The binder covers a patch of a bacterial VOC family protein where one face of a helix runs through a short loop into a β-strand, with a second strand alongside. This surface offers aliphatic side chains, a tyrosine, a few charged residues and backbone groups available for hydrogen bonding. The binder is a nanobody (VHH) of 119 residues.

Target sequence: MLTISHIDHIVLTVRDIPVTLEFYARVLGMYAIQFNGKDGMKRVALTFGSQKINLHESGKEIKPSAENVIPGSVDLCLITEIELGQAMDYVRGCNVEIIDGPVERTGATGKLLSFYIRDPDLNLIEIANQI

Starting nanobody: QVQLVESGGGLVQPGGSLRLSCAASGSVSSFLTMGWYRQAPGEQRESVASMNIAGNTRYADSVKGRFTISRDNAKNTVALQMNSLKPEDTAVYYCHALPIETRELGDYWGQGTQVTVSS

In silico complex, binder last:
């Protein structure tokens, strides 16, 4: 029998790695890190909490990869402990449009209060408090 | 073309304080991360404290509560206030910065400043 406990990381395929790093660090408070891959090539990721997002540049994907690596095809929900109104104010101060919310949603462990933004590749990013 | 210059190291007694400063020279408008690493003789370089462009901080467990990182984005400077210093904090401290734009993935390091905690 196989049992999965949680997602460790995901991969985003992006048009421009520096642009994505800047956005996720500035707007979402994530940490950009640089590390060496097993082939000696430098790689980048965004870390937050005990999780990470690996980045691949569109057209230069590290194999094996997803079958259809299309920038902008991802829909993520991220939890913050910052009160949602304060989070929304901060995001607006970063000159990022809030495209929907605040709204209630059903999360993995209960209800969420959420708002939505787009990242540089127009991925859909839900930012939520657990309620 | 960017140089990081550290200052503020020195000799201090246990329980004392030091403040390290690092300034970036050159035409660099912003960094994703600025921070501090340290290396004692015979050991690997380890992360001590960092601050990302949004102002979020990270600290090594061994310094949490004693060290405080601060950053002045307008001047591209980062400082490390080190309180309640211990002999174990003795090391060369290096300023580190990860730039927003680089054609090659890479980062900048200072030359290092010695911190010695000894009676």
């Amino acid at each position: 029998m196989l049992t999965i406990s949680h997602i460790d990381h995901i991969v985003l395929t992006v048009r421009d790695i520096p642009v994505t790093l800047e956005f996720y660090a500035r707007v979402l408070g994530m940490y950009a890190i640089q590390f060496n891959g097993k082939d000696g090539m430098k790689r980048v990721a965004l870390t937050f909490g005990s999780q990470k997002i690996n980045l691949h540049e569109s057209g230069k994907e590290i194999k094996p990869s997803a079958e259809n690596v299309i920038p902008g095809s991802v829909d993520l929900c991220l939890i913050t402990e910052i009160e949602l109104g304060q989070a929304m104010d901060y995001v607006r101060g970063c000159n990022v449009e809030i495209i929907d919310g605040p709204v209630e949603r059903t999360g993995a462990t209960g209800k969420l209060l959420s708002f939505y933004i787009r990242d540089p590749d127009l991925n859909l990013i839900e930012i939520a408090n657990q309620i | 073309q960017v140089q990081l210059v550290e200052s503020g190291g020195g000799l201090v007694q246990p329980g004392g304080s030091l403040r390290l400063s690092c300034a970036a020279s050159g035409s660099v408008s912003s960094f994703l991360t600025m921070g501090w690493y340290r290396q004692a003789p015979g050991e690997q370089r380890e992360s001590v404290a960092s601050m990302n462009i949004a102002g979020n901080t990270r600290y090594a467990d061994s310094v949490k509560g004693r060290f405080t990182i601060s950053r002045d984005n307008a001047k591209n400077t980062v400082a490390l206030q080190m309180n309640s210093l211990k002999p174990e904090d003795t090391a060369v401290y290096y300023c580190h910065a990860l730039p927003i734009e680089t054609r090659e993935l890479g980062d900048y390091w200072g030359q290092g400043t010695q911190v010695t905690v000894s009676s």

All structures and outcomes here come from computed predictions, with no affinity measured. Residues are numbered sequentially along each chain, without an antibody numbering scheme.

In the starting design, L32 of CDR1 rests on target L21, E22 and A32. CDR2 gathers around target Y31 and extends to A25 and R26 on the helix, while CDR3 reaches target E22, A32, Q34 and K42. Each mutant is made from the best design so far and compared with it.

M34→V, in CDR1, ranks better than the starting design and is carried forward. Neither side chain holds a steady contact with the target, but the surrounding interface shifts. Binder T33 gains a hydrogen bond to the backbone of target A32, and the backbone of binder T57 bonds to target Y31 in place of those of binder S50 and R58. The smaller, β-branched valine may act indirectly, by altering how its neighbours sit.

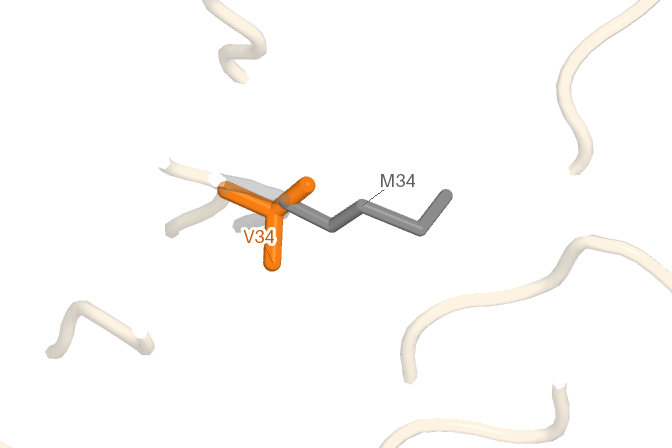
M34→V is shown with the old side chain gray and the new one orange; target residues, blue in the close-ups, are too distant to appear here. Here and below, any dashes link polar atoms that lie close in one sampled model; the text follows the consensus of the predictions, so the two can differ.

L98→V, in CDR3, is expected to give a weaker binder, so leucine stays. Leucine lies against target A32 and I33, whereas valine only grazes A32. Both are hydrophobic, which suggests that valine, a carbon shorter, lacks the reach to cover this part of the strand.

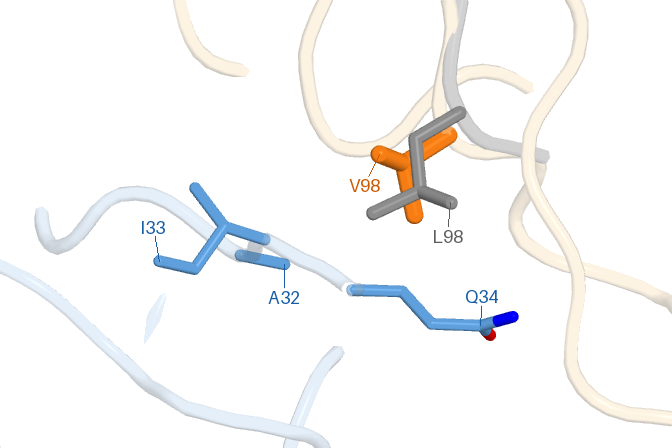
L98→V is shown beside target A32, I33 and Q34.

With T33→S, the nanobody is less likely to bind, by the model, and the mutation is dropped. Threonine hydrogen-bonds to the backbone of target A32; serine hardly meets that residue, and new packing of binder L105 against target L21 and V44 does not compensate. Because serine retains a hydroxyl, threonine's methyl group may be what holds that group in position.

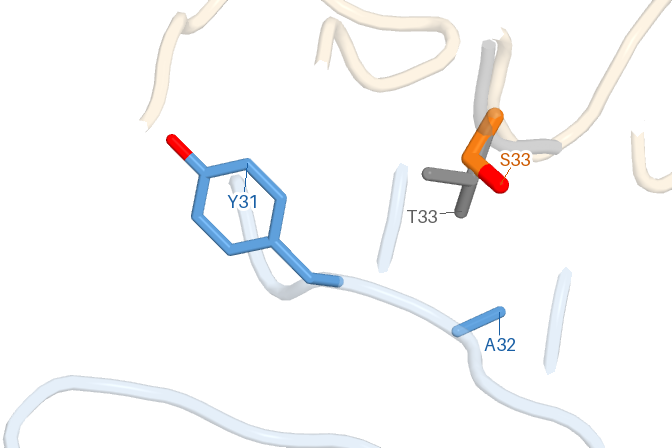
T33→S is shown with target Y31 and A32.

The CDR3 double mutant T102→R and D107→N is expected to be a stronger binder, and both mutations are kept. Threonine only brushes target P18 and L21, while the longer arginine packs against P18 and forms a salt bridge with target D16. At binder position 107, aspartate's marginal contact with target Q34 becomes packing and a hydrogen bond to its backbone, plausibly because asparagine's amide can act as a donor. This comparison cannot divide the credit between them.

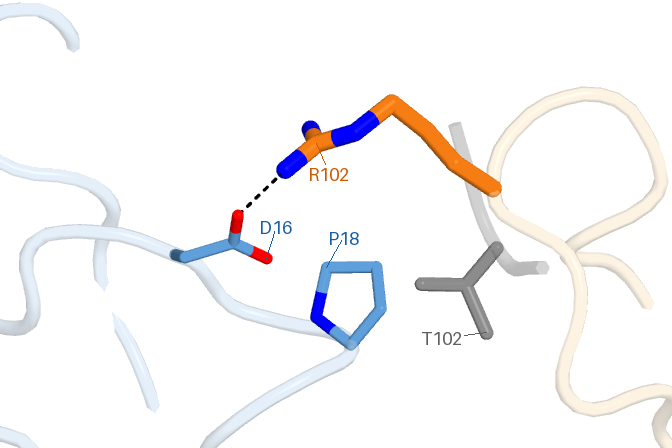
T102→R is shown near target D16 and P18, with the old binder laid onto the new pose.

N56→L, in CDR2, ranks about the same and is not adopted. The hydrogen bond to target Y31 comes from this residue's backbone, so it survives the substitution. Leucine adds packing on target G29, while binder N52 exchanges its bond to the G29 backbone for one to the backbone of target A25. These changes appear to bring no net benefit.

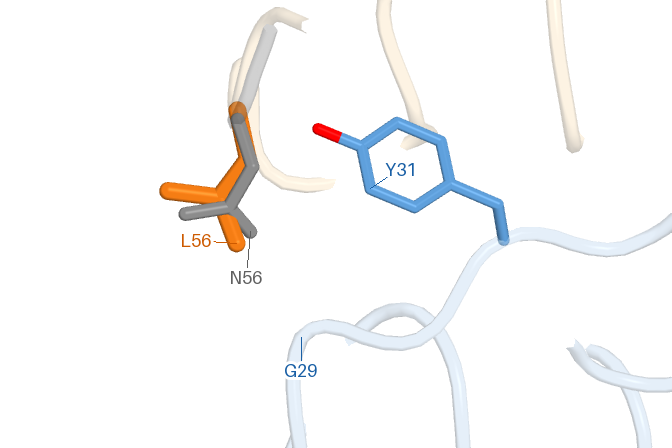
N56→L is shown next to target G29 and Y31.

Combining A54→W with N107→W produces a mutant that ranks far worse, and neither mutation is retained. Beforehand, the small alanine sits against target R26 and the asparagine engages target Q34. Afterwards, the model cannot place the nanobody reliably, so there are no new contacts to interpret. An indole ring may be too bulky at either site or at both.

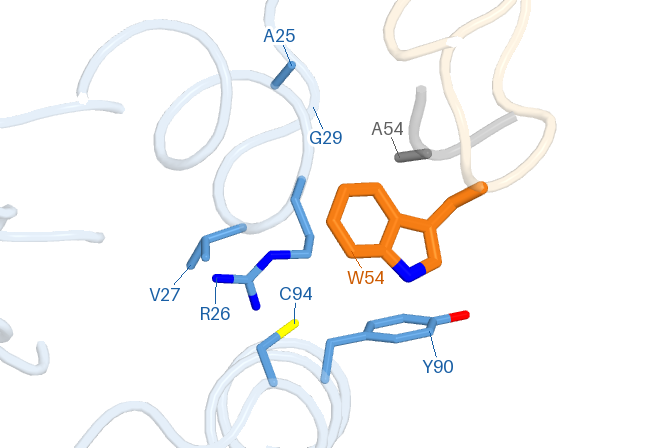
A54→W is shown among target A25, R26, V27, G29, Y90 and C94.

A mutant carrying T33→I and L98→S is far less likely to bind, by the model, and is discarded. Isoleucine lacks the hydroxyl that bonds to the backbone of target A32, and serine lacks the hydrocarbon that covers target A32 and I33. No dependable binding geometry emerges. Loosening both holds on the same strand could explain the size of the drop, although their shares are unresolved.

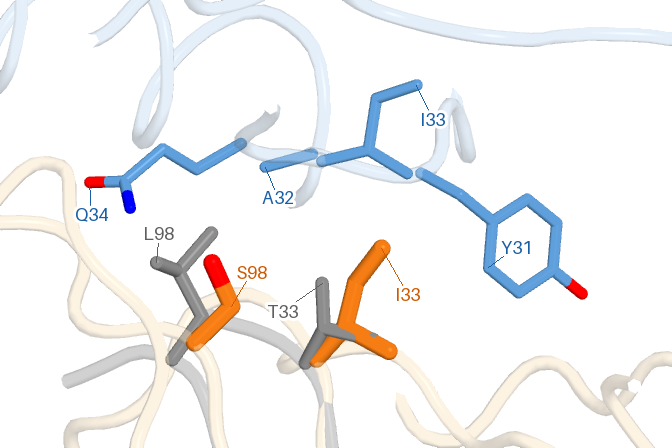
T33→I and L98→S are laid onto the earlier design's pose, beside target Y31, A32, I33 and Q34.

L32→Y is expected to make a much weaker binder, and leucine is retained. Tyrosine preserves the packing on target L21, E22 and A32 and extends it to P18. Elsewhere, binder I100 leaves target E22 and binder L105 meets target V44. These contacts do not account for so large a loss, though the rigid, hydroxyl-bearing ring may fit poorly between helix and strand.

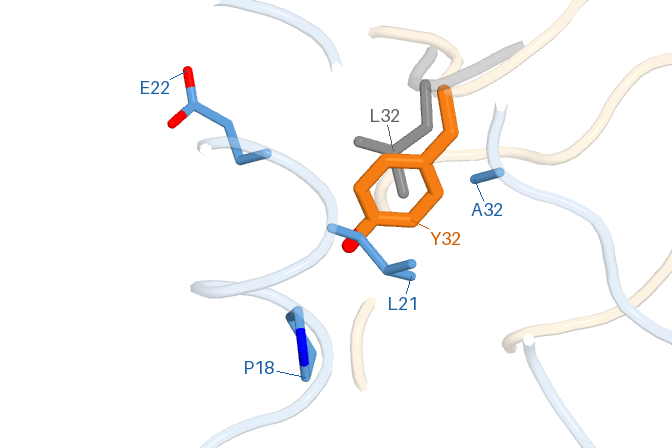
L32→Y is shown against target P18, L21, E22 and A32.

N52→V, in CDR2, ranks far worse and is set aside. Asparagine hydrogen-bonds to the backbone of target G29 and M30 and leans on Y31; with valine, the position of the nanobody becomes uncertain. A purely aliphatic side chain cannot make those bonds, which probably deprives the target loop of a polar partner.

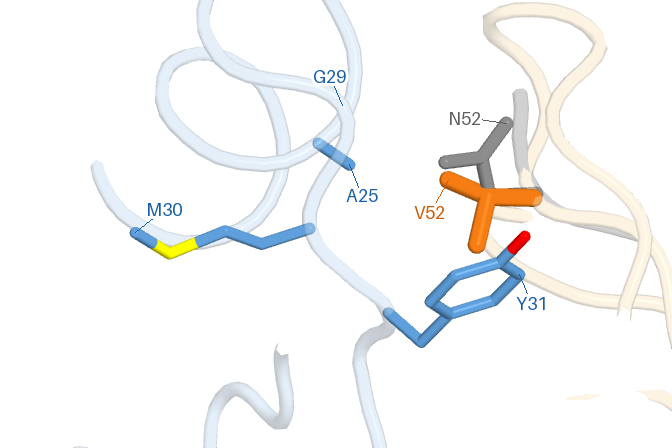
N52→V is laid onto the earlier design's pose, near target A25, G29, M30 and Y31.

R103→G makes the nanobody more likely to bind, by the model, and this mutant becomes the best design so far. Arginine has no lasting target contact, and glycine only skims target P18. Binder I100 shifts from target E22 to P18, while binder R102 loses both its packing on P18 and its salt bridge with target D16. Glycine's flexibility may let CDR3 settle differently, and the salt bridge appears dispensable in that arrangement.

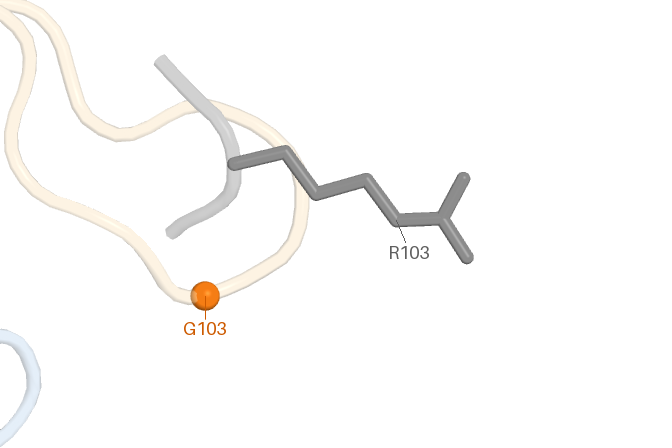
R103→G is shown with the old binder laid onto the new pose and no target residue near enough to draw.

I53→V leaves the expected binding strength essentially unchanged, so isoleucine remains. Both side chains pack against target A25 and R26. This spot on the helix seems to be covered adequately by either β-branched hydrophobic residue.

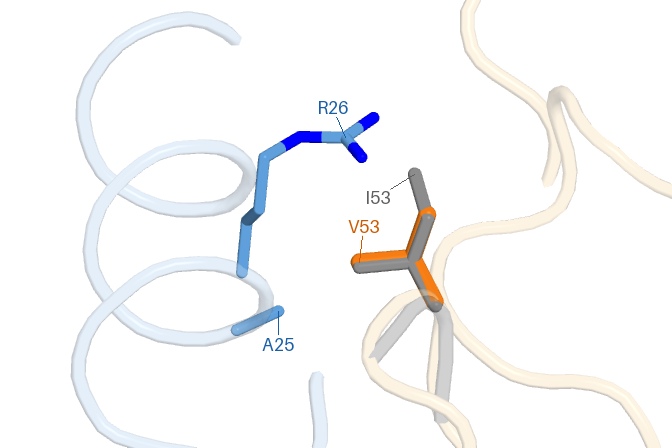
I53→V is shown beside target A25 and R26.

Together, L32→E and T33→G rank far worse, and the pair is rejected. The original residues supply packing on target L21, E22 and A32 and the hydrogen bond to the A32 backbone; the mutant has no trustworthy docked arrangement. Glutamate would bring a negative charge to a largely nonpolar site beside target E22, and glycine removes the bonding hydroxyl. Either could be responsible.

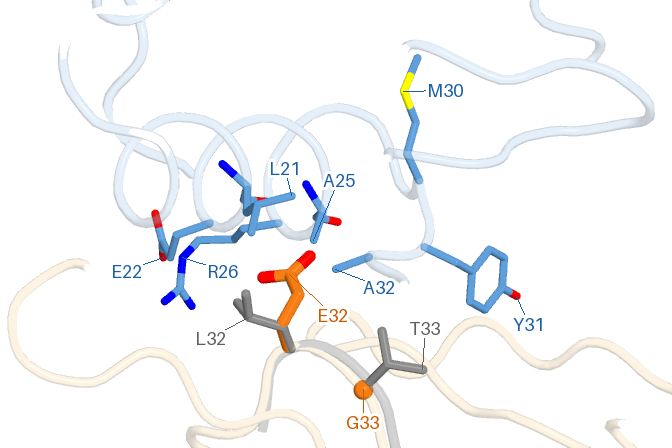
L32→E and T33→G are laid onto the earlier design's pose, with target residues including L21, E22, Y31 and A32.

The mutant with I53→S and L98→I is expected to be a weaker binder and is not kept. Serine makes only glancing contact with target A25 and R26, where isoleucine packs. At binder position 98, isoleucine keeps target I33 but loses A32. Although binder I100 regains target E22, thinner hydrophobic coverage at one or both mutated sites probably outweighs that gain.

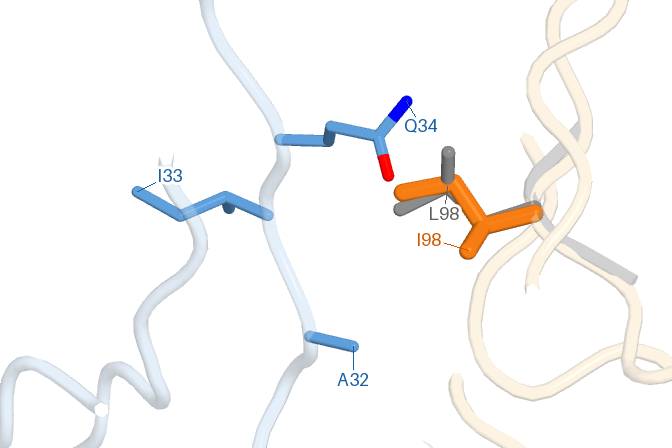
L98→I is shown with target A32, I33 and Q34.

By the model, N52→D is much less likely to bind, and asparagine stays. The complex can no longer be predicted with confidence, even though the two side chains are almost identical in shape. Aspartate replaces the amide NH₂ with a charged oxygen, suggesting that the bonds to the backbone of target G29 and M30 depend on a hydrogen-bond donor.

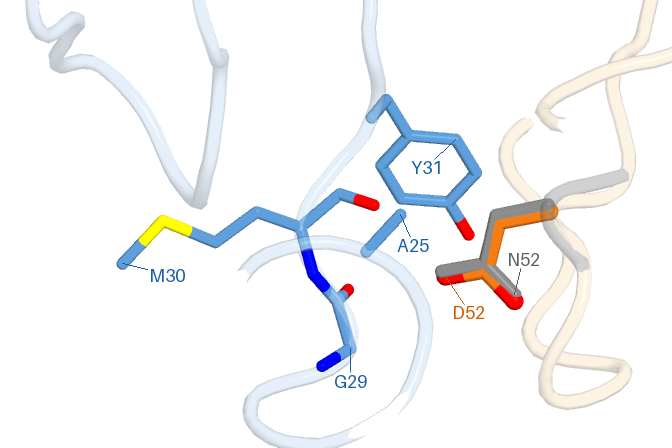
N52→D is laid onto the earlier design's pose, alongside target A25, G29, M30 and Y31.

R58→I paired with L98→I ranks worse, leaving the best design so far unchanged. Binder position 58 still packs on target Y31 but gives up arginine's hydrogen bond to target T47, and position 98 again loses target A32. Binder N56 trades its backbone bond to Y31 for packing, while binder I100 and L105 pick up target E22 and P18, respectively. The lost contacts plausibly matter more than the added ones, but neither mutation can be blamed alone.

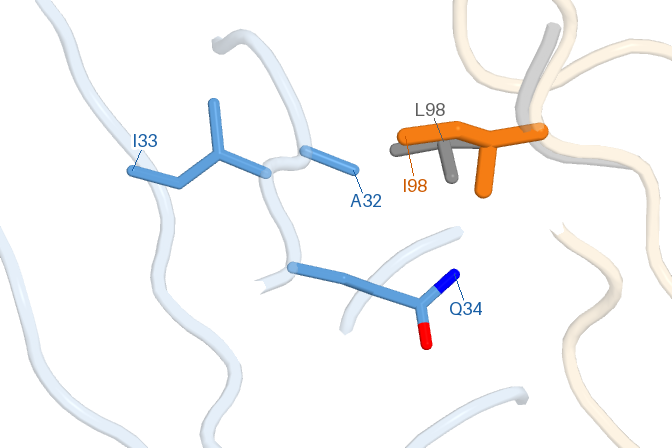
L98→I is shown facing target A32, I33 and Q34.

N107→D, which restores the starting residue, is expected to yield a weaker binder and is not adopted. In the best design so far, asparagine packs against target Q34, which aspartate scarcely reaches. This mutant isolates one half of the earlier CDR3 pair and indicates that the neutral amide is favored over the carboxylate in its own right.

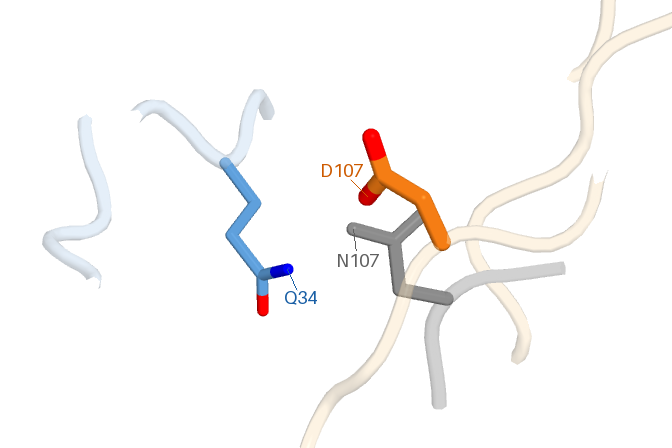
N107→D is shown next to target Q34.

T33→I on its own ranks worse, and threonine is kept. Isoleucine packs on target Y31 in place of bonding to the A32 backbone, and binder L98 loses target I33. The backbone bonds to Y31 revert from binder T57 to S50 and R58, while binder N56 gains a bond to the backbone of target G29. Taken with the serine mutant, this suggests that the site needs a hydroxyl and a branched shape together.

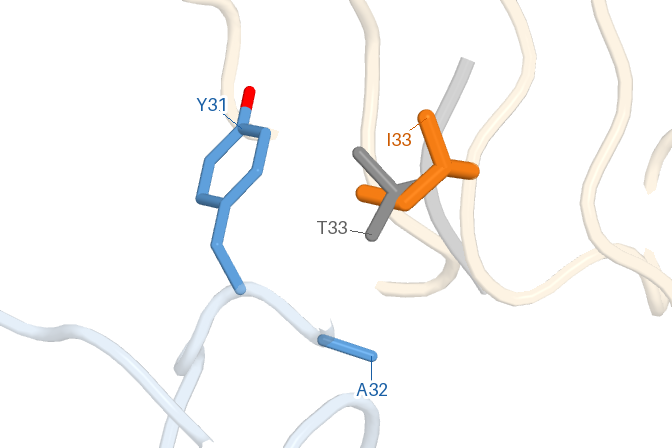
T33→I is shown beside target Y31 and A32.

The N52→T mutant is less likely to bind, by the model, and is not carried forward. Threonine still rests on target Y31 but makes neither bond to the backbone of target G29 and M30. A new bond from the backbone of binder R58 to Y31 does not make up the difference. The shorter hydroxyl side chain apparently cannot stand in for the amide.

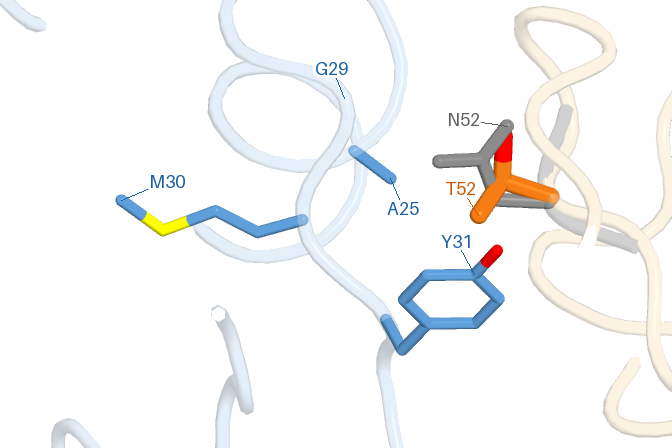
N52→T is shown with target A25, G29, M30 and Y31.

The best design overall carries M34→V, T102→R, R103→G and D107→N. It ranks far better than the starting nanobody, and its interface is predicted with confidence.

Final nanobody: QVQLVESGGGLVQPGGSLRLSCAASGSVSSFLTVGWYRQAPGEQRESVASMNIAGNTRYADSVKGRFTISRDNAKNTVALQMNSLKPEDTAVYYCHALPIERGELGNYWGQGTQVTVSS

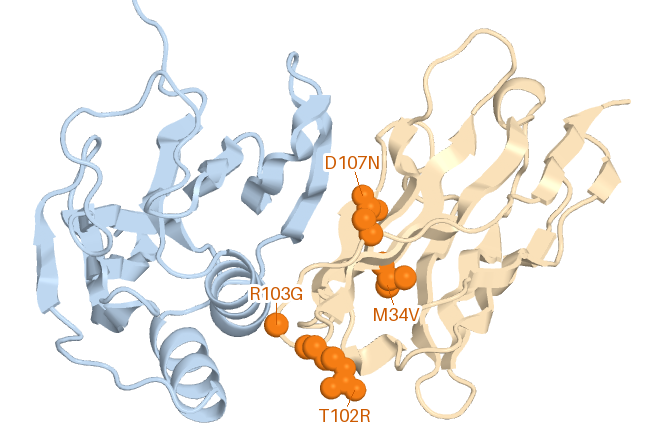
The whole final complex is shown with the target pale blue, the binder pale orange and the side chains that differ from the start as orange spheres.

Against this target, the predictions favor a binder that hydrogen-bonds to the backbone between target G29 and A32 and surrounds those bonds with well-fitted packing. Binder position 52 calls for asparagine's amide, since threonine ranks worse and valine and aspartate far worse. Position 33 calls for threonine, which neither serine nor isoleucine replaces. Around target Y31, binder positions 56 and 57 bond through their backbones, and position 56 tolerates leucine. Binder R58 also lies on Y31 and bonds to target T47, although its contribution is not tested alone.

For hydrophobic contact, the model prefers leucine at binder position 32, between helix and strand, and at position 98, across target A32 and I33. Isoleucine or valine serves at position 53, against target A25 and R26. Asparagine is favored over aspartate at position 107, beside target Q34. Valine at 34 and glycine at 103 help with little or no direct contact, probably through loop conformation, whereas a separate benefit from R102 is not established.

The predictions argue against tyrosine at binder position 32, a shorter side chain at 98 and a carboxylate at 52 or 107. Tryptophans at 54 and 107, and glutamate at 32 with glycine at 33, are strongly disfavored as pairs. Additional contacts alone do not reliably improve predicted binding; the favored designs keep the bonds to the target backbone and the leucine packing beside them intact.